Changing a minibinder against a DUF1850 domain-containing protein

The target is a DUF1850 domain-containing protein from Oceanibaculum nanhaiense.

Target sequence: EGRAEISRFGTTGRAASAALFLLLLAGCAGTQDGNACIPRIGIYGHPDGTTLAAVETAPGGTFALYYIHSVALTPVVSRYRLEEDRIVQTAEEFDQHGFGLPYGADRPGERFELRDGRFLLHMHRAVGPLYVRVGAAYGNRLEAAGSLDLTQWGARRLELVPLPCG

Starting binder sequence: SEREELRRYIREKKRFFREQMARAEEMLRQGKPPVDGQNVPAEDPEDEAEALLQQMEEDRRKHEKEIRRLERRLR

The two are predicted to dock like this:
Amino acid sequence: EGRAEISRFGTTGRAASAALFLLLLAGCAGTQDGNACIPRIGIYGHPDGTTLAAVETAPGGTFALYYIHSVALTPVVSRYRLEEDRIVQTAEEFDQHGFGLPYGADRPGERFELRDGRFLLHMHRAVGPLYVRVGAAYGNRLEAAGSLDLTQWGARRLELVPLPCG
Amino acid sequence: SEREELRRYIREKKRFFREQMARAEEMLRQGKPPVDGQNVPAEDPEDEAEALLQQMEEDRRKHEKEIRRLERRLR
């Protein structure tokens, strides 16, 4: 009876979702190899390599960086997804063309549009290691499974590194 | 009028661009490169400064091309 609620809706009792229950049962350490591992983003000081944080990605291995562009003084959102051991940028959202921001779709399959009064470039651009410069005046924030203030360690450079499962 | 609005728009774009360049130049002088490219590789400070200068030149070229396009519409 007490097993029914969770088991019945996603993992039924001991039998109906046996793989999940087996993973839960084998998880005296609390992990299921294939179902419980969420890839993460490691956050390191750059260039010194100091370990600062690690956060779980949002569904689909995704995360976003929010900040105020220091030259345009307008908000930017950069969106990313982990693909294996690399970071791929999938979108850029911004108010103004200019300084370091995209002027249009430059590659096959990219799409440039206006959405809710902001420009949106859809893309698929591998970025390798992701370096970001952060500072309190620019409100750098990482949005993933949760929200993380990237300026909490002072004005500096950070490296964001994929931490895949396995 | 449409012509007056276009002239005002061109003036505003020129002003916005000058303000951006001035801010970028000041940040370069201060040794604090702008937060304007989240995926730019973080190299040593000389590489960051060179990348910023290259971006400023590219932006200047694109700006000048757009201004020429708009000014042709006034004819």

All structures and binding effects here are model predictions, and experiments might show otherwise.

The first step changes the binder by P33K and K62P, and predicted binding is reduced. Originally, Pro33 in the binder's loop rests against target Arg133, and Lys62 in its second helix lies against target Tyr103. The variant cannot be placed reliably. Lysine may be repelled by the arginine, and proline may disrupt the helix. The starting design remains the running best.

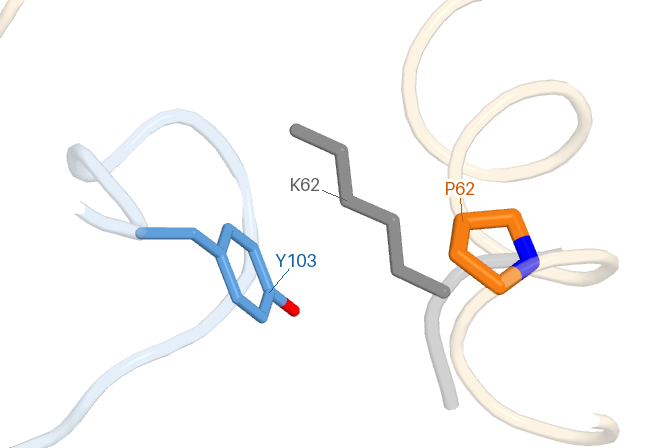
K62P near target Tyr103, with the variant laid onto the earlier pose, the old side chain gray, the new one orange and target residues blue. Dashes in these pictures mark polar contacts in a single prediction; the text counts only contacts that most of the models share.

With M27H, P33D, V35Y and Q38P, the modelled interaction gets weaker. In the running best, Met27 of the first helix touches target Ser70, while loop residue Val35 hydrogen-bonds to that serine through its backbone and sits against target Arg133 and Tyr138. The variant's position is uncertain, but a bulky tyrosine and a rigid proline could both distort the loop. The changes are dropped.

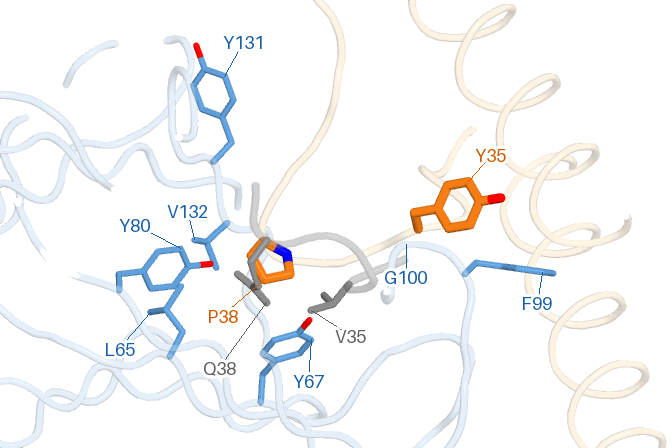
Q38P and V35Y, with target residues including Tyr67, Phe99 and Tyr131.

The combination of Q20R, P41G, E48K and Q55G is computed to be unfavorable and is discarded. Binder Gln20, Pro41 and Gln55 originally meet target Val71, Tyr131 and Phe99, respectively, and Glu48 in the second helix forms salt bridges with target Arg133 and Arg157. No dependable binding mode emerges. Reversing a charge beside arginines is a plausible cause, although the glycines may also loosen the binder.

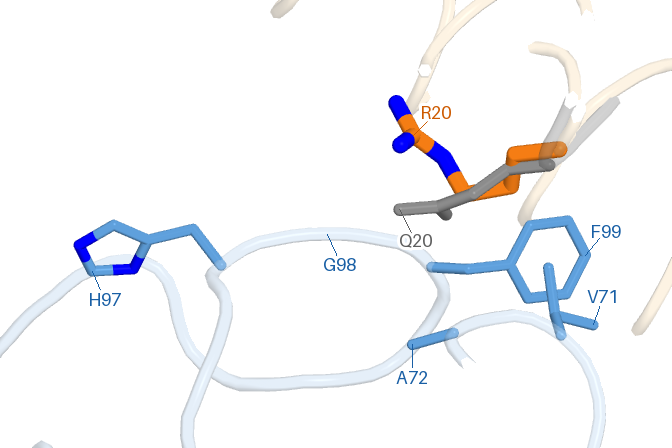
Q20R laid onto the earlier pose, near target Val71, His97 and Phe99.

After M27Q, G37V, Q38S and A42I, predicted binding is essentially unchanged. Binder Gln27 hydrogen-bonds to target Ser70 and Arg133. In the loop, positions that only grazed the target now engage it: Val37 meets target Leu65 and Tyr67, and the backbones of Ser38 and Ile42 bond to target Tyr131 and His46. However, binder Val35 loses its hold on target Ser70 and Arg133. Gains and losses seem to cancel, and the running best stays.

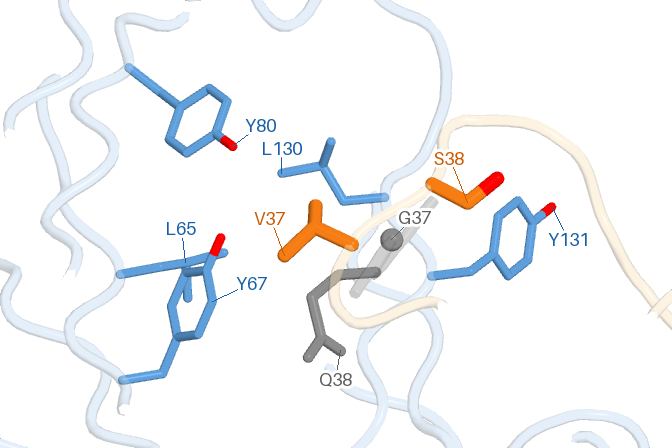
Q38S and G37V near target Leu65, Tyr67 and Tyr131, with the old binder laid onto the new pose.

The next step makes A42I and D59E, and predicted affinity is higher. In the binder's second helix, Asp59 simply lay against target Phe99. Glutamate, one carbon longer, also touches target Gly98 and hydrogen-bonds to the Phe99 backbone and to Tyr103, suggesting that reach matters here. The backbone of binder Ile42 bonds to target Arg157, which alanine only brushed. Either change could contribute, and both enter the running best.

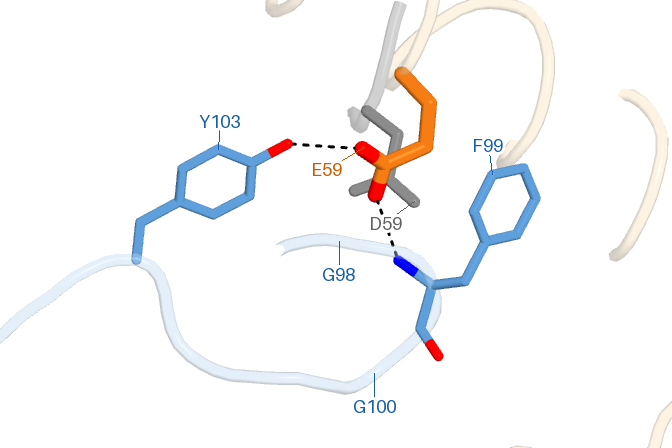
D59E with target Gly98, Phe99, Gly100 and Tyr103.

Adding Q38W and M56V gives what is expected to be a weaker binder. Trp38 reaches from the loop to target Phe99, and Val56 touches that ring as methionine did. Yet binder Glu59 loses its bond to the Phe99 backbone, and Pro41 leaves target Tyr131. The indole may crowd the site, or valine may suit the helix poorly. Neither is kept.

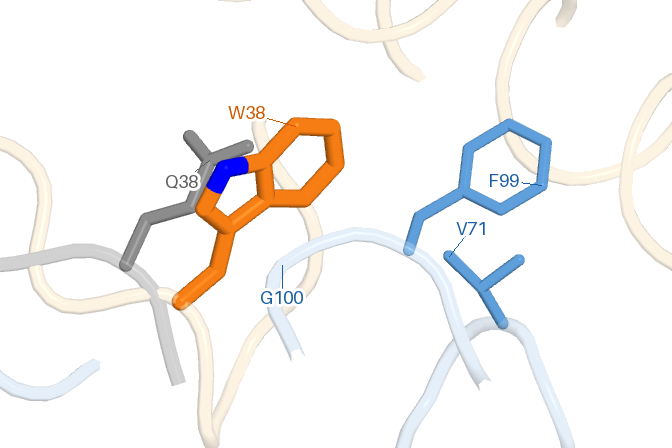
Q38W with target Val71, Phe99 and Gly100.

V35T and E43L, both in the binder's loop, lower predicted affinity and are set aside. Threonine resembles valine in shape but brings a hydroxyl to the spot against target Arg133 and Tyr138. Leucine removes a negative charge at the fringe of target His46, Pro47 and Arg157. Either might matter, but the modelled complex is too uncertain to tell.

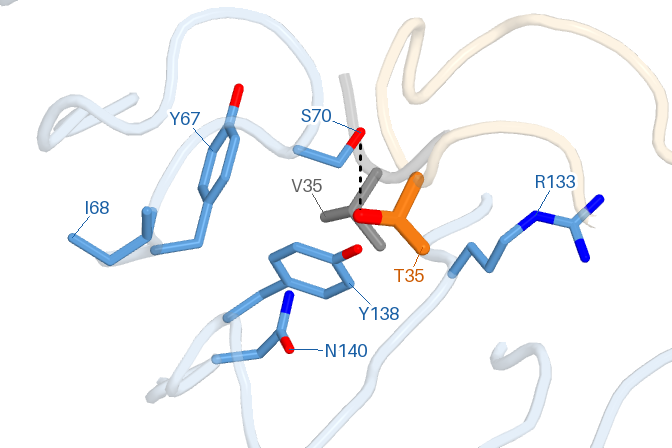
V35T with target residues including Ser70, Arg133 and Tyr138.

When Q38L is paired with E43N, the modelled interaction gets weaker. Binder residue 38 trades a glancing contact with target Tyr131 for one with Gly100, and Asn43 finds no lasting partner. The binder shifts, and its Asp36 comes away from target His69. Leucine may draw the loop out of place. The running best is retained.

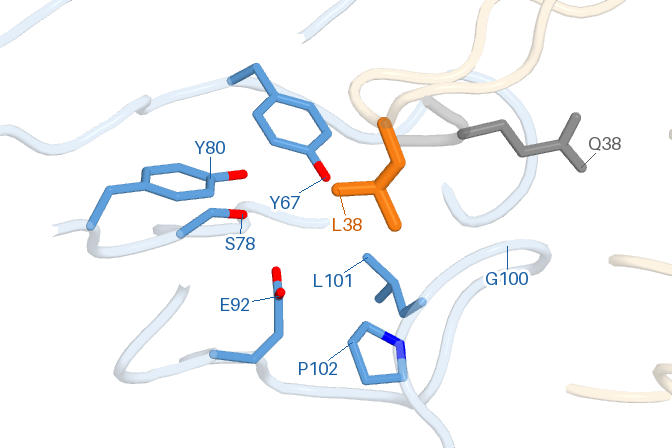
Q38L with target residues including Tyr67, Tyr80 and Gly100.

E48Q with M56H, both in the second helix, is computed to be strongly unfavorable and is rejected. Glutamine cannot preserve the salt bridge from binder Glu48 to target Arg133, and histidine puts a polar ring where flexible, nonpolar methionine met target Phe99. The variant has no trustworthy placement, so these explanations remain inferences.

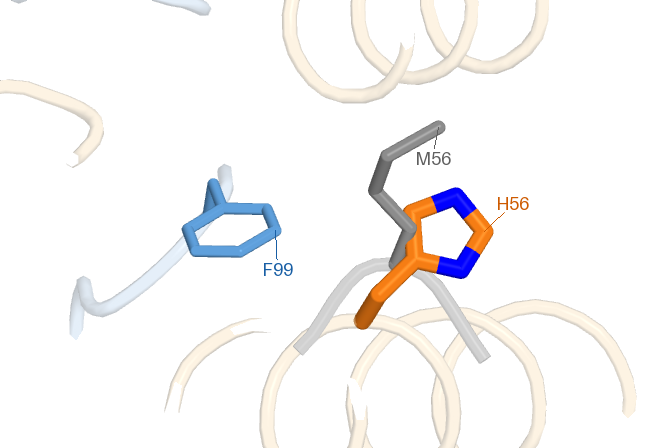
M56H beside target Phe99.

With P33A and E59R, predicted binding is reduced, and the pair is dropped. Alanine removes the proline ring that lay against target Arg133. Arginine replaces the binder carboxylate beside target Phe99 and Tyr103 with a longer, positive group that donates hydrogen bonds instead of accepting them. Where this variant would sit is unclear.

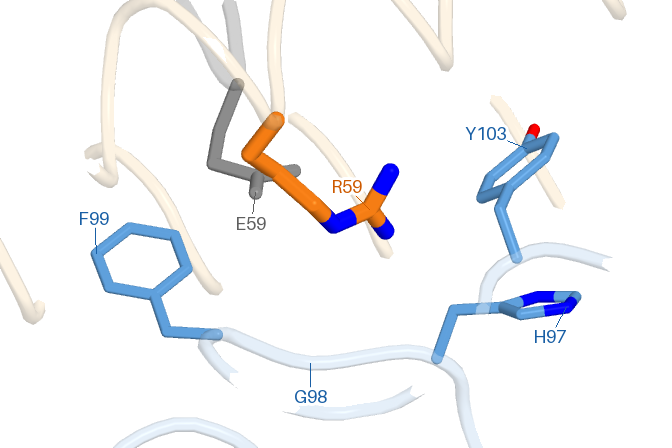
E59R with target His97, Gly98, Phe99 and Tyr103.

Combining P34A with E59R makes predicted affinity much lower, and the running best stands. Binder Pro34 had rested on target Val71, and again the variant's placement is unreliable. Arg59 is common to this step and the previous one, which casts suspicion on it, though each also removes a loop proline.

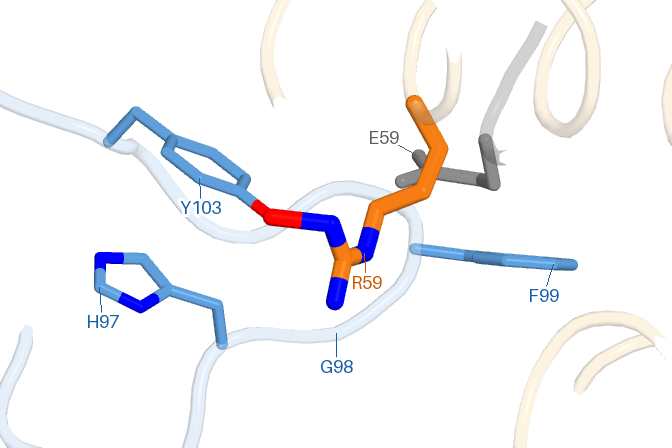
E59R, from the variant carrying P34A, near target Phe99 and Tyr103.

The following step makes P34A, G37V, D44S and E66F, and predicted binding is greatly improved. Binder residue 34 moves from target Val71 to Arg133, Val37 settles against target Tyr67, and Ser44, like the aspartate before it, has no stable partner. In the second helix, Phe66 meets target Tyr103 where glutamate made no lasting contact. The backbone of binder Val35 switches from target Ser70 to Arg157, and Lys13 gains a hydrogen bond to target Gln96.

Added nonpolar contact with the tyrosines and a reseated loop may explain the gain. No single change can take the credit, since G37V also appeared in a neutral variant and P34A in an unfavorable one. All four join the running best.

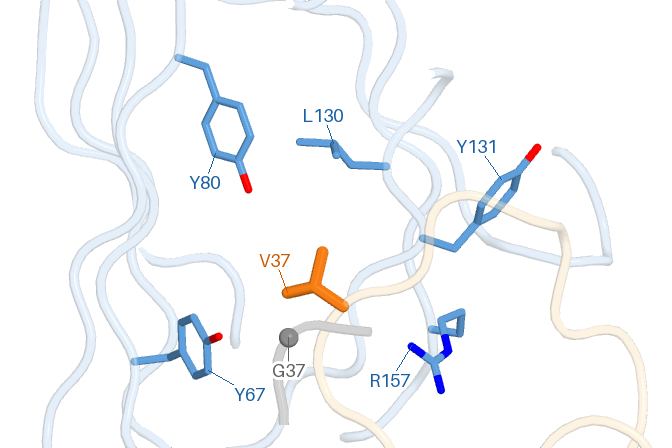
G37V with target residues including Tyr67, Tyr80 and Tyr131.

With D36I and Q38L, the modelled interaction gets much weaker. In the running best, loop residue Asp36 lies against target Tyr67 and His69, hydrogen-bonds to Ser70, forms a salt bridge with Arg133, and bonds through its backbone to Arg133 and Arg157. Isoleucine keeps only the His69 contact. Binder Leu38 preserves glutamine's backbone bond to target Tyr131, so losing the aspartate is the likelier cause, though leucine also featured in an earlier setback. Both are discarded.

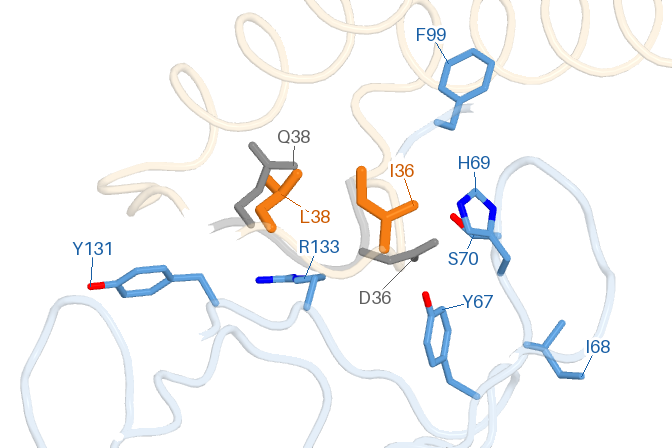
D36I and Q38L with target residues including His69, Ser70, Tyr131 and Arg133.

The variant with K13V and Q55P is expected to be a far weaker binder and is not kept. In the first helix, Val13 loses lysine's hydrogen bond to target Gln96 and only skims His97. Binder Pro55 still touches target Phe99, but proline lacks the backbone hydrogen that a helix needs and may bend this one. The loop also loses some contacts with target Arg133 and Arg157.

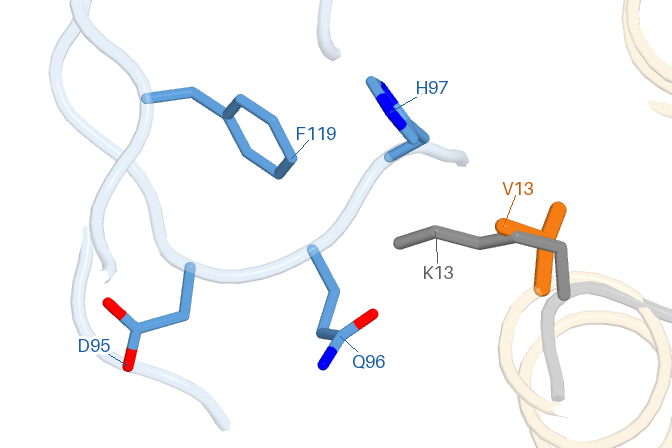
K13V with target Asp95, Gln96, His97 and Phe119.

F16V and Q20N, both in the first helix, are computed to be favorable. Val16 still touches target Gln96, as phenylalanine did. Asn20 retains contact with target Val71 and Phe99, adds Ala72, and hydrogen-bonds to Gln96 instead of the His97 backbone. The smaller side chains may fit more snugly. Binder Lys13 loses its bond to target Gln96 here too, hinting that proline was the larger problem in the previous step. Both changes are carried forward.

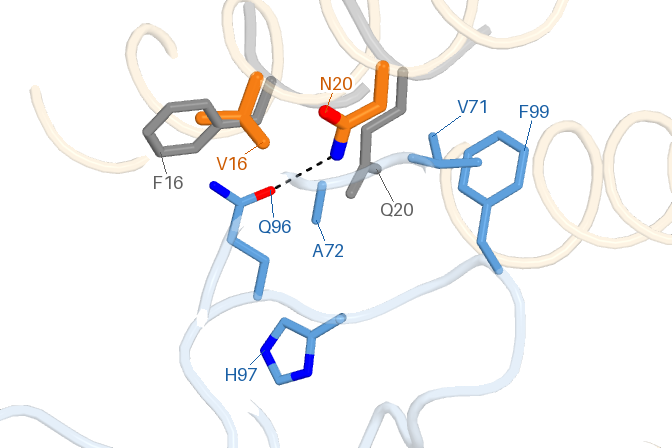
Q20N and F16V with target Val71, Ala72, Gln96, His97 and Phe99.

The best design overall carries F16V, Q20N, P34A, G37V, A42I, D44S, D59E and E66F. Its interface is modelled with confidence, and its predicted affinity is much higher than that of the starting design.

Final binder sequence: SEREELRRYIREKKRVFRENMARAEEMLRQGKPAVDVQNVPIESPEDEAEALLQQMEEERRKHEKFIRRLERRLR

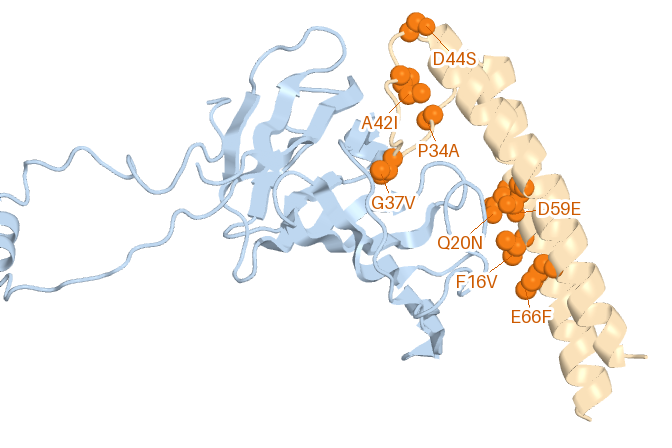
The final complex, with the target pale blue, the binder pale orange and side chains that differ from the start as orange spheres.

The predictions favor a binder that surrounds target Phe99 from both helices, using Met21, Ala24, Leu52, Met56 and the nonpolar parts of Asn20 and Gln55. They favor acidic side chains at binder position 36 near target Ser70 and Arg133, at 48 facing target Arg157, and at 59, where glutamate reaches the target's Phe99 backbone and Tyr103. Valine at 37 and an aromatic ring at 66 appear to suit target Tyr67 and Tyr103, while compact residues at 16 and 20 suit target Gln96. The binder's loop should keep its backbone available to target Ser70, Tyr131, Arg133 and Arg157.

The predictions argue against neutralizing or reversing those acidic residues, putting proline within the second helix, or placing large hydrophobic groups at binder position 38. Because every step combines changes, these preferences are better supported as a pattern than for any residue alone.